# A helical minibinder against a DNA transposition protein

The site on this DNA transposition protein from Pseudomonadota poses a mixed chemical problem: leucine and isoleucine side chains lie beside charged residues and exposed backbone. A binder must cover the nonpolar surface while accommodating the polar groups around it. The starting design is a 69-residue minibinder that meets the site with two helices.

Target sequence: MNGIQLHDLPESAQNIVRLIGIGKALRLIERLGGTTFPVAKGLTRMGQARYELLAEVIGMDASDTLTAEYGGETLYVPSCKAALRRVRDRAIHTRFDAMVKGGHSANGAVAELALEHKISDRRIWDILKVLPDSQDVQQTLF

Starting binder: DSPYSIKELRFYIVKTEAEIKSTRAKLDRAIADSNASKAEIKALKAKLQKLIDHSFQLASAYLEKLAQQ

Predicted structure:
Amino acid sequence: MNGIQLHDLPESAQNIVRLIGIGKALRLIERLGGTTFPVAKGLTRMGQARYELLAEVIGMDASDTLTAEYGGETLYVPSCKAALRRVRDRAIHTRFDAMVKGGHSANGAVAELALEHKISDRRIWDILKVLPDSQDVQQTLF
Amino acid sequence: DSPYSIKELRFYIVKTEAEIKSTRAKLDRAIADSNASKAEIKALKAKLQKLIDHSFQLASAYLEKLAQQ
């Protein structure tokens, strides 16, 4: 795997990357991954504390950018493992479609993907039954 | 598995992003300049794409290191 593309990331991470860049988005995942972060809309005591935490992680300019976009809302920051899982699952979907289109049987393609990703054939089938974008819905509900 | 530490990956990500920002600024100026050549614009777009691809390769390695902690 030669690297990920922007659209391989969970949708909430894609929006963060577009707003503040990949480096600061990775800092958010490192520090706040797997959380929903209430972004301050005003200068209450809690709002100021949340802004200061955000600014400590990504700097004031990026914090101002996120506040402009998400002020008064919650920001979902995916966990590192969730981001990697989405990348893997999307790669599996893409590779399976290409292999079957290129003449592999479905069972043959699954067997090859299972060896490549070091997971069971059953896990590959489970991944293929679920649309890649639908996996982000579960994380949004937490 | 990347041979770089999380600290080294962070450094290279920041450096690559600075190069993206500089290259994007050059591209924007070239597009706005009526005298800029189409070849220069095409070269800047290609450089920008290579830097973006590199940043995501570094990001992937960074995420893998974080998952190992």

All structures and outcomes here come from computational prediction, with no experimental measurement behind them. Each candidate is built from the incumbent, the best design so far, and compared with it. Every change is in the binder.

## The contact face of helix 2

The first candidate combines F56Y and Y62K. Binder Phe56 rests against target Ile4, Gln5 and Leu6, while Tyr62 lies on target Leu26 and hydrogen-bonds to Glu30. If both changes are made, binding is likely to be far poorer. No reliable bound structure emerges. A hydroxyl in a nonpolar patch or the loss of the ring over Leu26 could be responsible, but the pair cannot separate them.

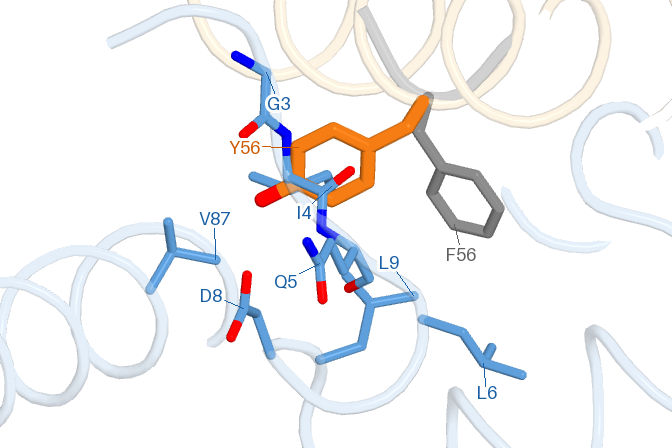
F56Y overlaid on the incumbent's pose near target Ile4, Gln5 and Leu6, with the old side chain gray, the new one orange and target residues blue. The close-ups each come from a single predicted structure, whose polar contacts are dashed; only those that persist from model to model count as bonds in the text.

Y62H exchanges the tyrosine that contacts target Leu26 and Glu30 for a smaller ring. The prediction comes out worse than for the incumbent. His62 still meets Leu26 but loses the hydrogen bond to Glu30, and its more polar ring is probably a poorer cover for a leucine.

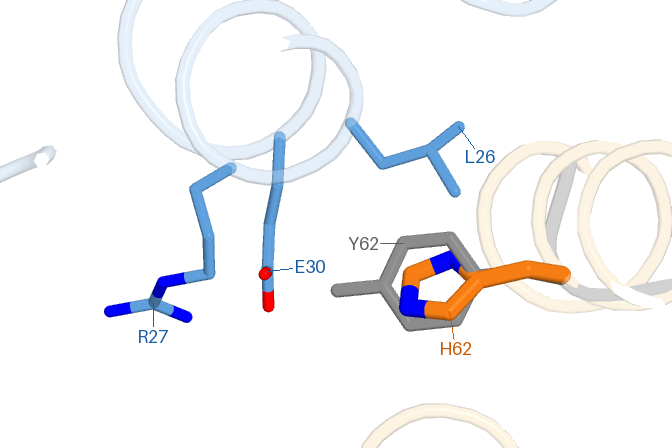
Y62H with target Leu26, Arg27 and Glu30.

L66H replaces a binder leucine that sits against target Glu30 and Cys80. With the incumbent as the baseline, it sharply lowers predicted affinity. The binder has no dependable placement, suggesting that a rigid, polar ring fits this spot badly.

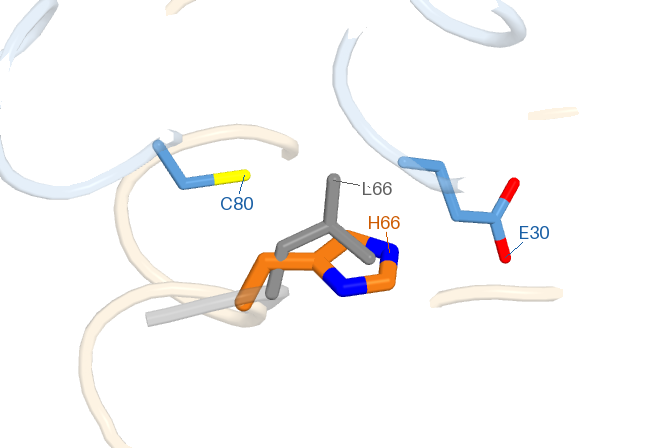
L66H with target Glu30 and Cys80.

Y62L and L66F together move the aromatic ring one turn along the helix, altering the residues that touch target Leu26, Glu30 and Cys80. This variant looks like a much weaker binder in the prediction, and its position on the target is uncertain. The two shapes appear not to be interchangeable, although either change could cause the loss.

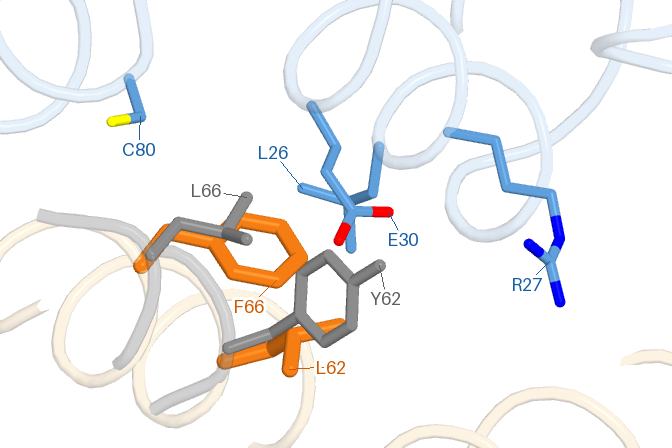
Y62L and L66F with target Leu26, Arg27, Glu30 and Cys80.

The next candidate pairs F56M, at the contact with target Ile4, Gln5 and Leu6, with E64N, where the glutamate leans on target Leu84. The model expects binding to hold, and the incumbent stays. Met56 keeps Ile4 and Leu6 but lets go of Gln5, and Asn64 still reaches Leu84. A flexible hydrophobic chain can apparently stand in for the ring, at least in this pairing.

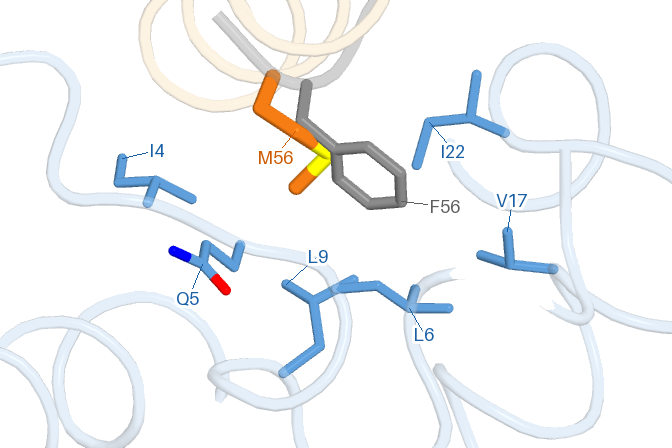
F56M with target Ile4, Gln5, Leu6 and nearby residues.

## The margins of the contact face

Q57A shortens a binder glutamine that only grazes target Asn2 and Gly3. If it is made, binding is likely to be comparable. Ala57 retains a faint contact with Gly3, so the glutamine seems to contribute little.

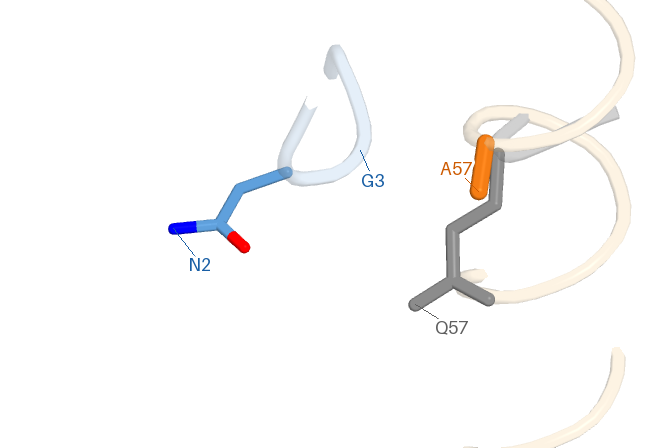
Q57A with target Asn2 and Gly3.

I13R, on helix 1, replaces an isoleucine in light contact with target Ile22, Gly23 and Leu26. Predicted binding is far worse than the incumbent's, and no convincing complex forms. Although the isoleucine touches little, it faces a nonpolar surface where a long, charged side chain probably finds neither room nor a partner.

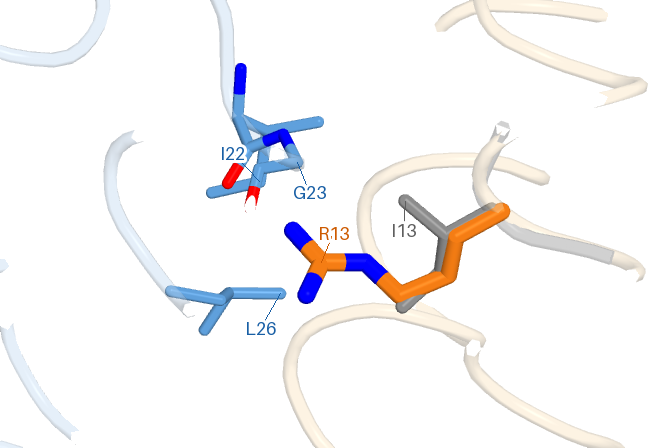
I13R overlaid on the incumbent's pose near target Ile22, Gly23 and Leu26.

S55K lengthens a binder serine that just brushes target Ile22. Relative to the incumbent, it greatly reduces computed affinity, leaving the binding mode unresolved. The likely difficulty is fitting lysine's bulk and charge into a narrow space beside the isoleucine.

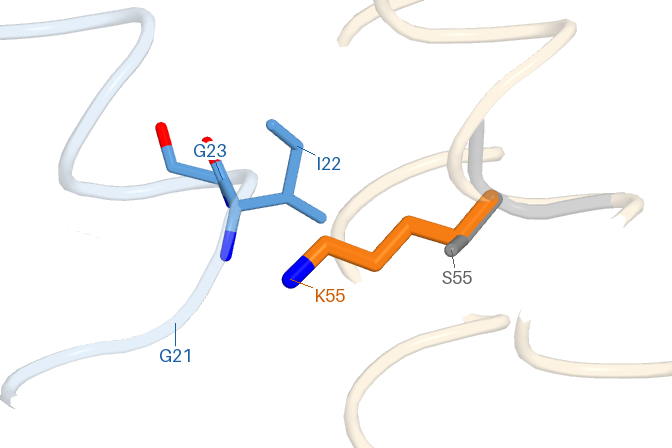
S55K overlaid on the incumbent's pose near target Gly21, Ile22 and Gly23.

F56N and A67Q are introduced together. Phe56 covers target Ile4, Gln5 and Leu6, whereas Ala67 only skims target Cys80, Lys81 and Leu84. The modelled variant looks like a far poorer binder, with no trustworthy pose. Asparagine may give up the hydrophobic cover that phenylalanine and methionine provide, but crowding by Gln67 is also possible.

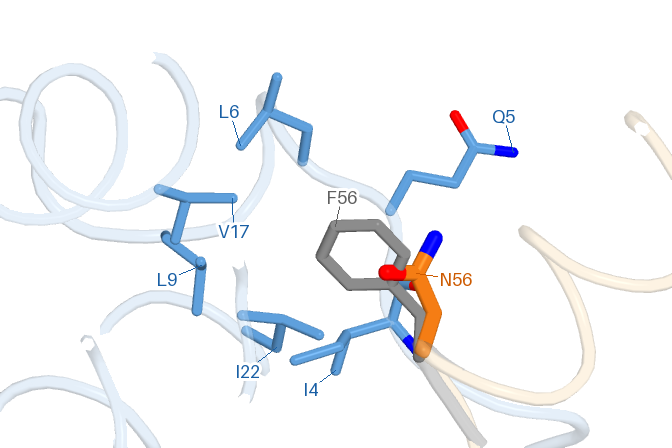
F56N overlaid on the incumbent's pose near target Ile4, Gln5 and Leu6.

S55A removes the hydroxyl from the serine at the edge of target Ile22. The model expects binding to rise, and this candidate becomes the incumbent. Ala55 touches Ile22 just as lightly, so the contacts do not explain the gain. Alanine favors helices and is small and nonpolar, which may suit a position where lysine fares badly.

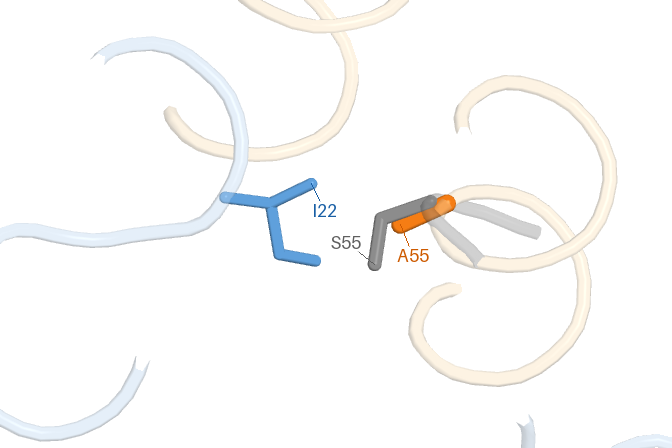
S55A with target Ile22.

## The polar contacts of both helices

E17D shortens a helix 1 glutamate that lies against target Gly21 and Ile22 and hydrogen-bonds to the backbone of Ile22 and Gly23. If this change is made, binding is likely to be poorer. Asp17 keeps the bond to Gly23 but loses the bond to Ile22 and the packing, although binder Ile13 now meets target Leu26. Ile22 and Gly23 begin a target helix, where free backbone NH groups attract a carboxylate, and aspartate seems too short to engage them fully.

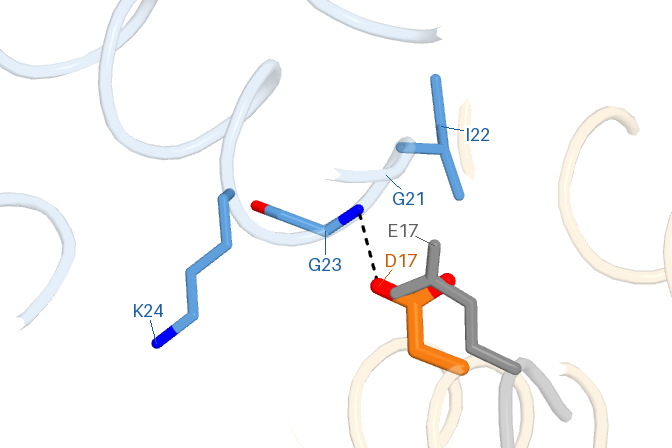
E17D with target Gly21, Ile22, Gly23 and Lys24.

E64N is next made alone, at a glutamate that in this incumbent scarcely reaches target Leu84. The prediction is about equivalent, and the change is not kept. Asn64 makes the same marginal contact, suggesting that the charge here matters little.

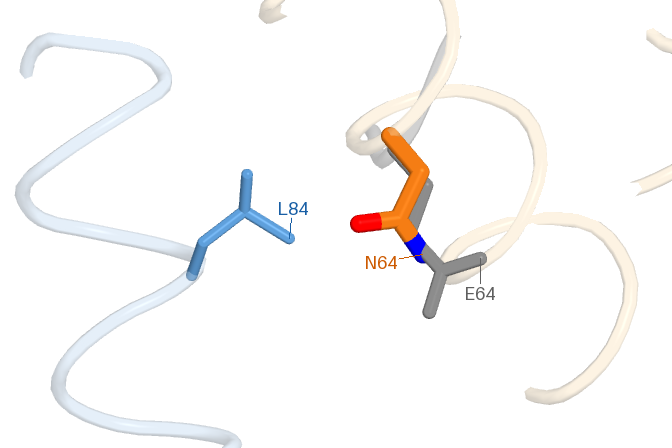
E64N with target Leu84.

Y62F deletes the hydroxyl from the binder ring that covers target Leu26 and hydrogen-bonds to Glu30. Against the incumbent baseline, it raises predicted affinity and is carried forward with S55A. Phe62 packs against both Leu26 and Glu30, and binder Leu66 gains contact with target Ile29. The hydrogen bond is thus dispensable in the model. Taken with the histidine result, this suggests that the position rewards a nonpolar ring, which may let helix 2 seat more closely.

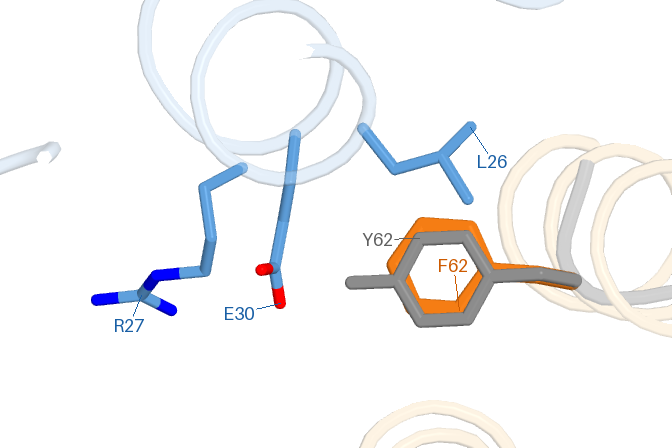
Y62F with target Leu26, Arg27 and Glu30.

E17L puts a hydrophobic side chain in place of the glutamate that touches target Ile22 and bonds to the backbone of Ile22 and Gly23. This variant looks like a much worse binder in the model, which cannot place it with confidence. Leucine accepts no hydrogen bonds through its side chain and would presumably leave those backbone groups covered but unsatisfied.

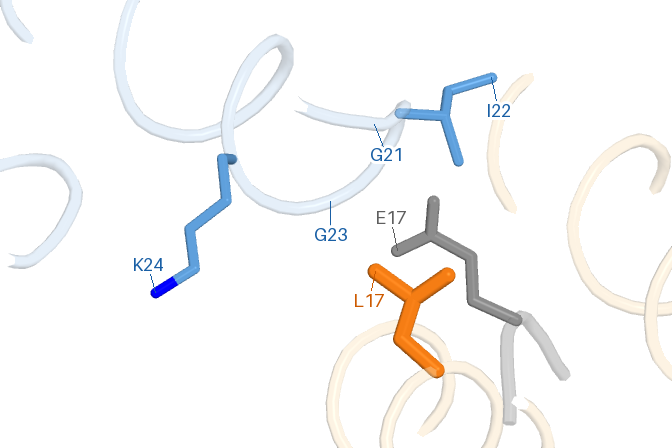
E17L with target Gly21, Ile22, Gly23 and Lys24.

E17Q replaces the same glutamate, bonded to target Ile22 and Gly23, with a neutral amide of similar length. The model expects binding to fall steeply and again finds no reliable pose. Since aspartate costs less than either neutral residue, negative charge appears to matter most, probably because it complements the partial positive charge at the start of the target helix.

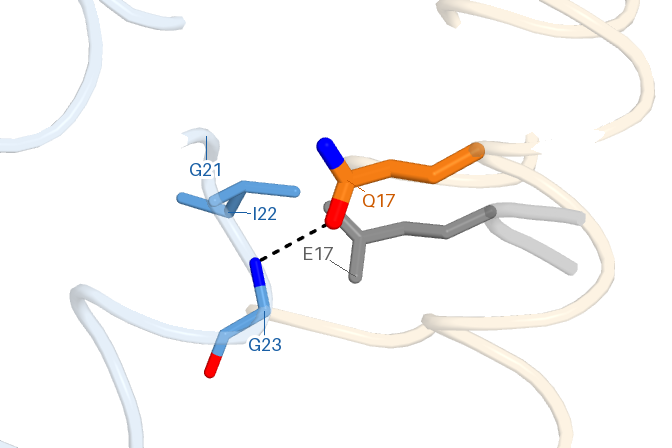
E17Q with target Gly21, Ile22 and Gly23.

R10M is combined with E64N. Binder Arg10 forms a salt bridge with target Glu30 but also lies against the like-charged Arg27, and Glu64 contacts target Leu84. If both changes are made, binding is likely to be better, and both enter the incumbent. Met10 packs against target Gly23, Leu26 and Arg27, while Asn64 stays on Leu84. Added nonpolar contact and relief of repulsion may outweigh the lost salt bridge. The neutral result for E64N on an earlier incumbent points toward R10M, but R10M is not tested alone.

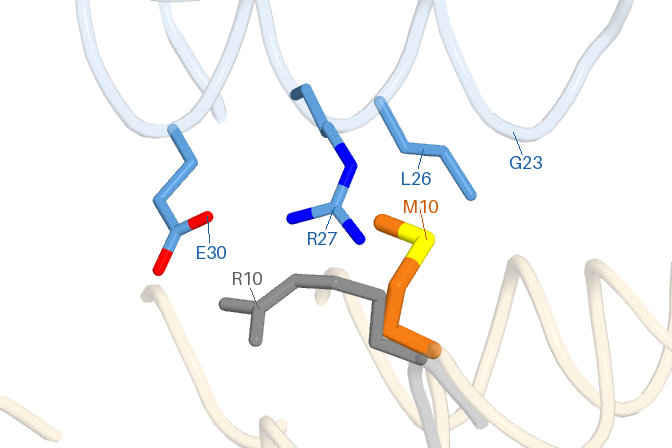
R10M with target Gly23, Leu26, Arg27 and Glu30.

## The rim and center of helix 2

Q57R adds a positive charge where the binder glutamine now makes only glancing contact with target Ile4. Predicted binding is roughly level with the incumbent, which is retained. Arg57 merely grazes target Gly3. Its similarity in outcome to alanine suggests that this side chain points mostly into solvent.

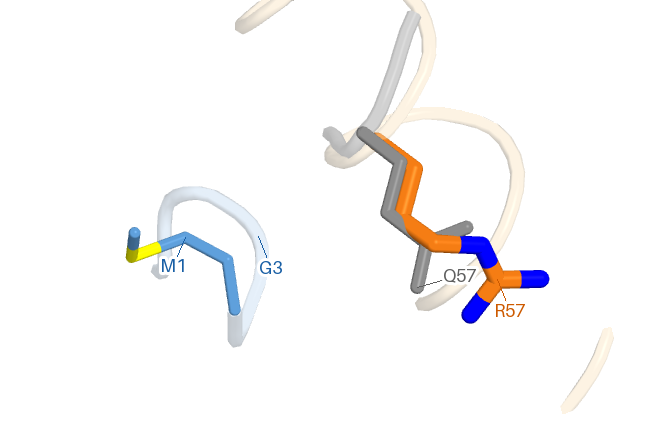
Q57R with target Met1 and Gly3.

L63M replaces the binder leucine nestled among target Leu26, Ile29, Cys80 and Leu84. With the incumbent as the baseline, it lowers computed affinity and is not adopted. Met63 keeps Leu26, Cys80 and Leu84 and reaches Ile4 and Ala83, and binder Ile13 picks up target Leu26. However, binder positions 63 and 66 both lose target Ile29. Branched leucine probably fits this pocket more snugly than the longer, more flexible methionine.

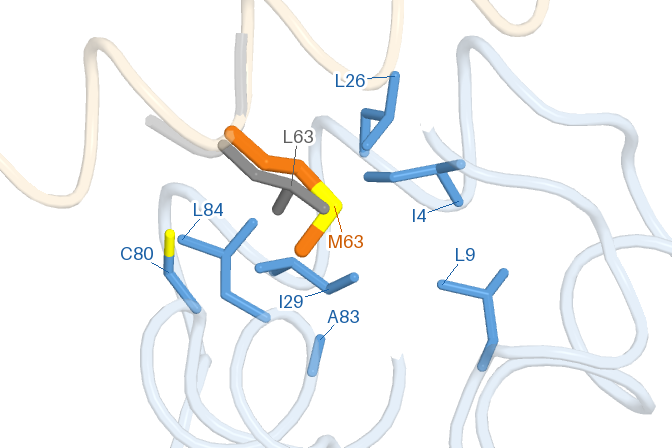
L63M with target Ile4, Leu26, Ile29, Cys80, Ala83 and Leu84.

## The resulting interface

The best design carries R10M, S55A, Y62F and E64N. It is predicted to bind far better than the starting design, and its interface is modelled with confidence.

Final binder: DSPYSIKELMFYIVKTEAEIKSTRAKLDRAIADSNASKAEIKALKAKLQKLIDHAFQLASAFLNKLAQQ

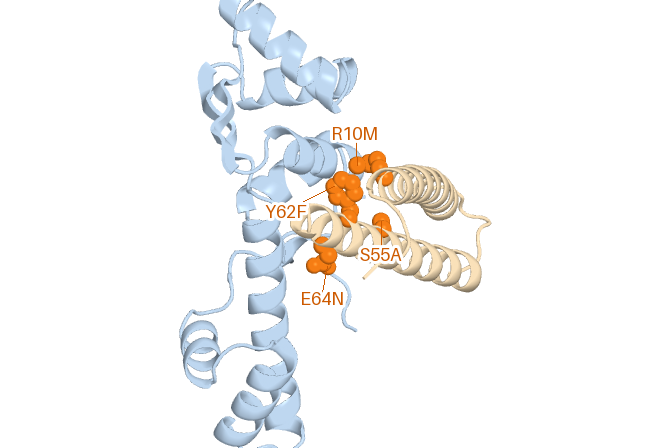
The whole final complex, with the target pale blue, the binder pale orange and side chains that differ from the start shown as orange spheres.

The predictions favor a largely hydrophobic binder face with a precisely placed negative charge. Glu17 supplies that charge at the backbone of target Ile22 and Gly23, and shorter or neutral replacements are disfavored. On helix 2, the preferred residues are Phe62 over target Leu26 and Glu30, Leu63 in the pocket of Leu26, Ile29, Cys80 and Leu84, and Leu66 against Ile29, Glu30 and Cys80. Binder position 56 appears to need a sizable nonpolar side chain for target Ile4 and Leu6, and Met10 seems well suited to the surface beside target Arg27. Binder Ala59, Ser60 and Ile20 add untested contacts with target Ile22, Ile4 and Phe142, respectively.

The predictions also favor keeping binder position 55 small and nonpolar, while positions 57 and 64 tolerate the replacements tried. They argue against histidine at 62 or 66, methionine at 63, and long positive side chains at 13 or 55, where the original residues make little contact but appear to have little room to spare.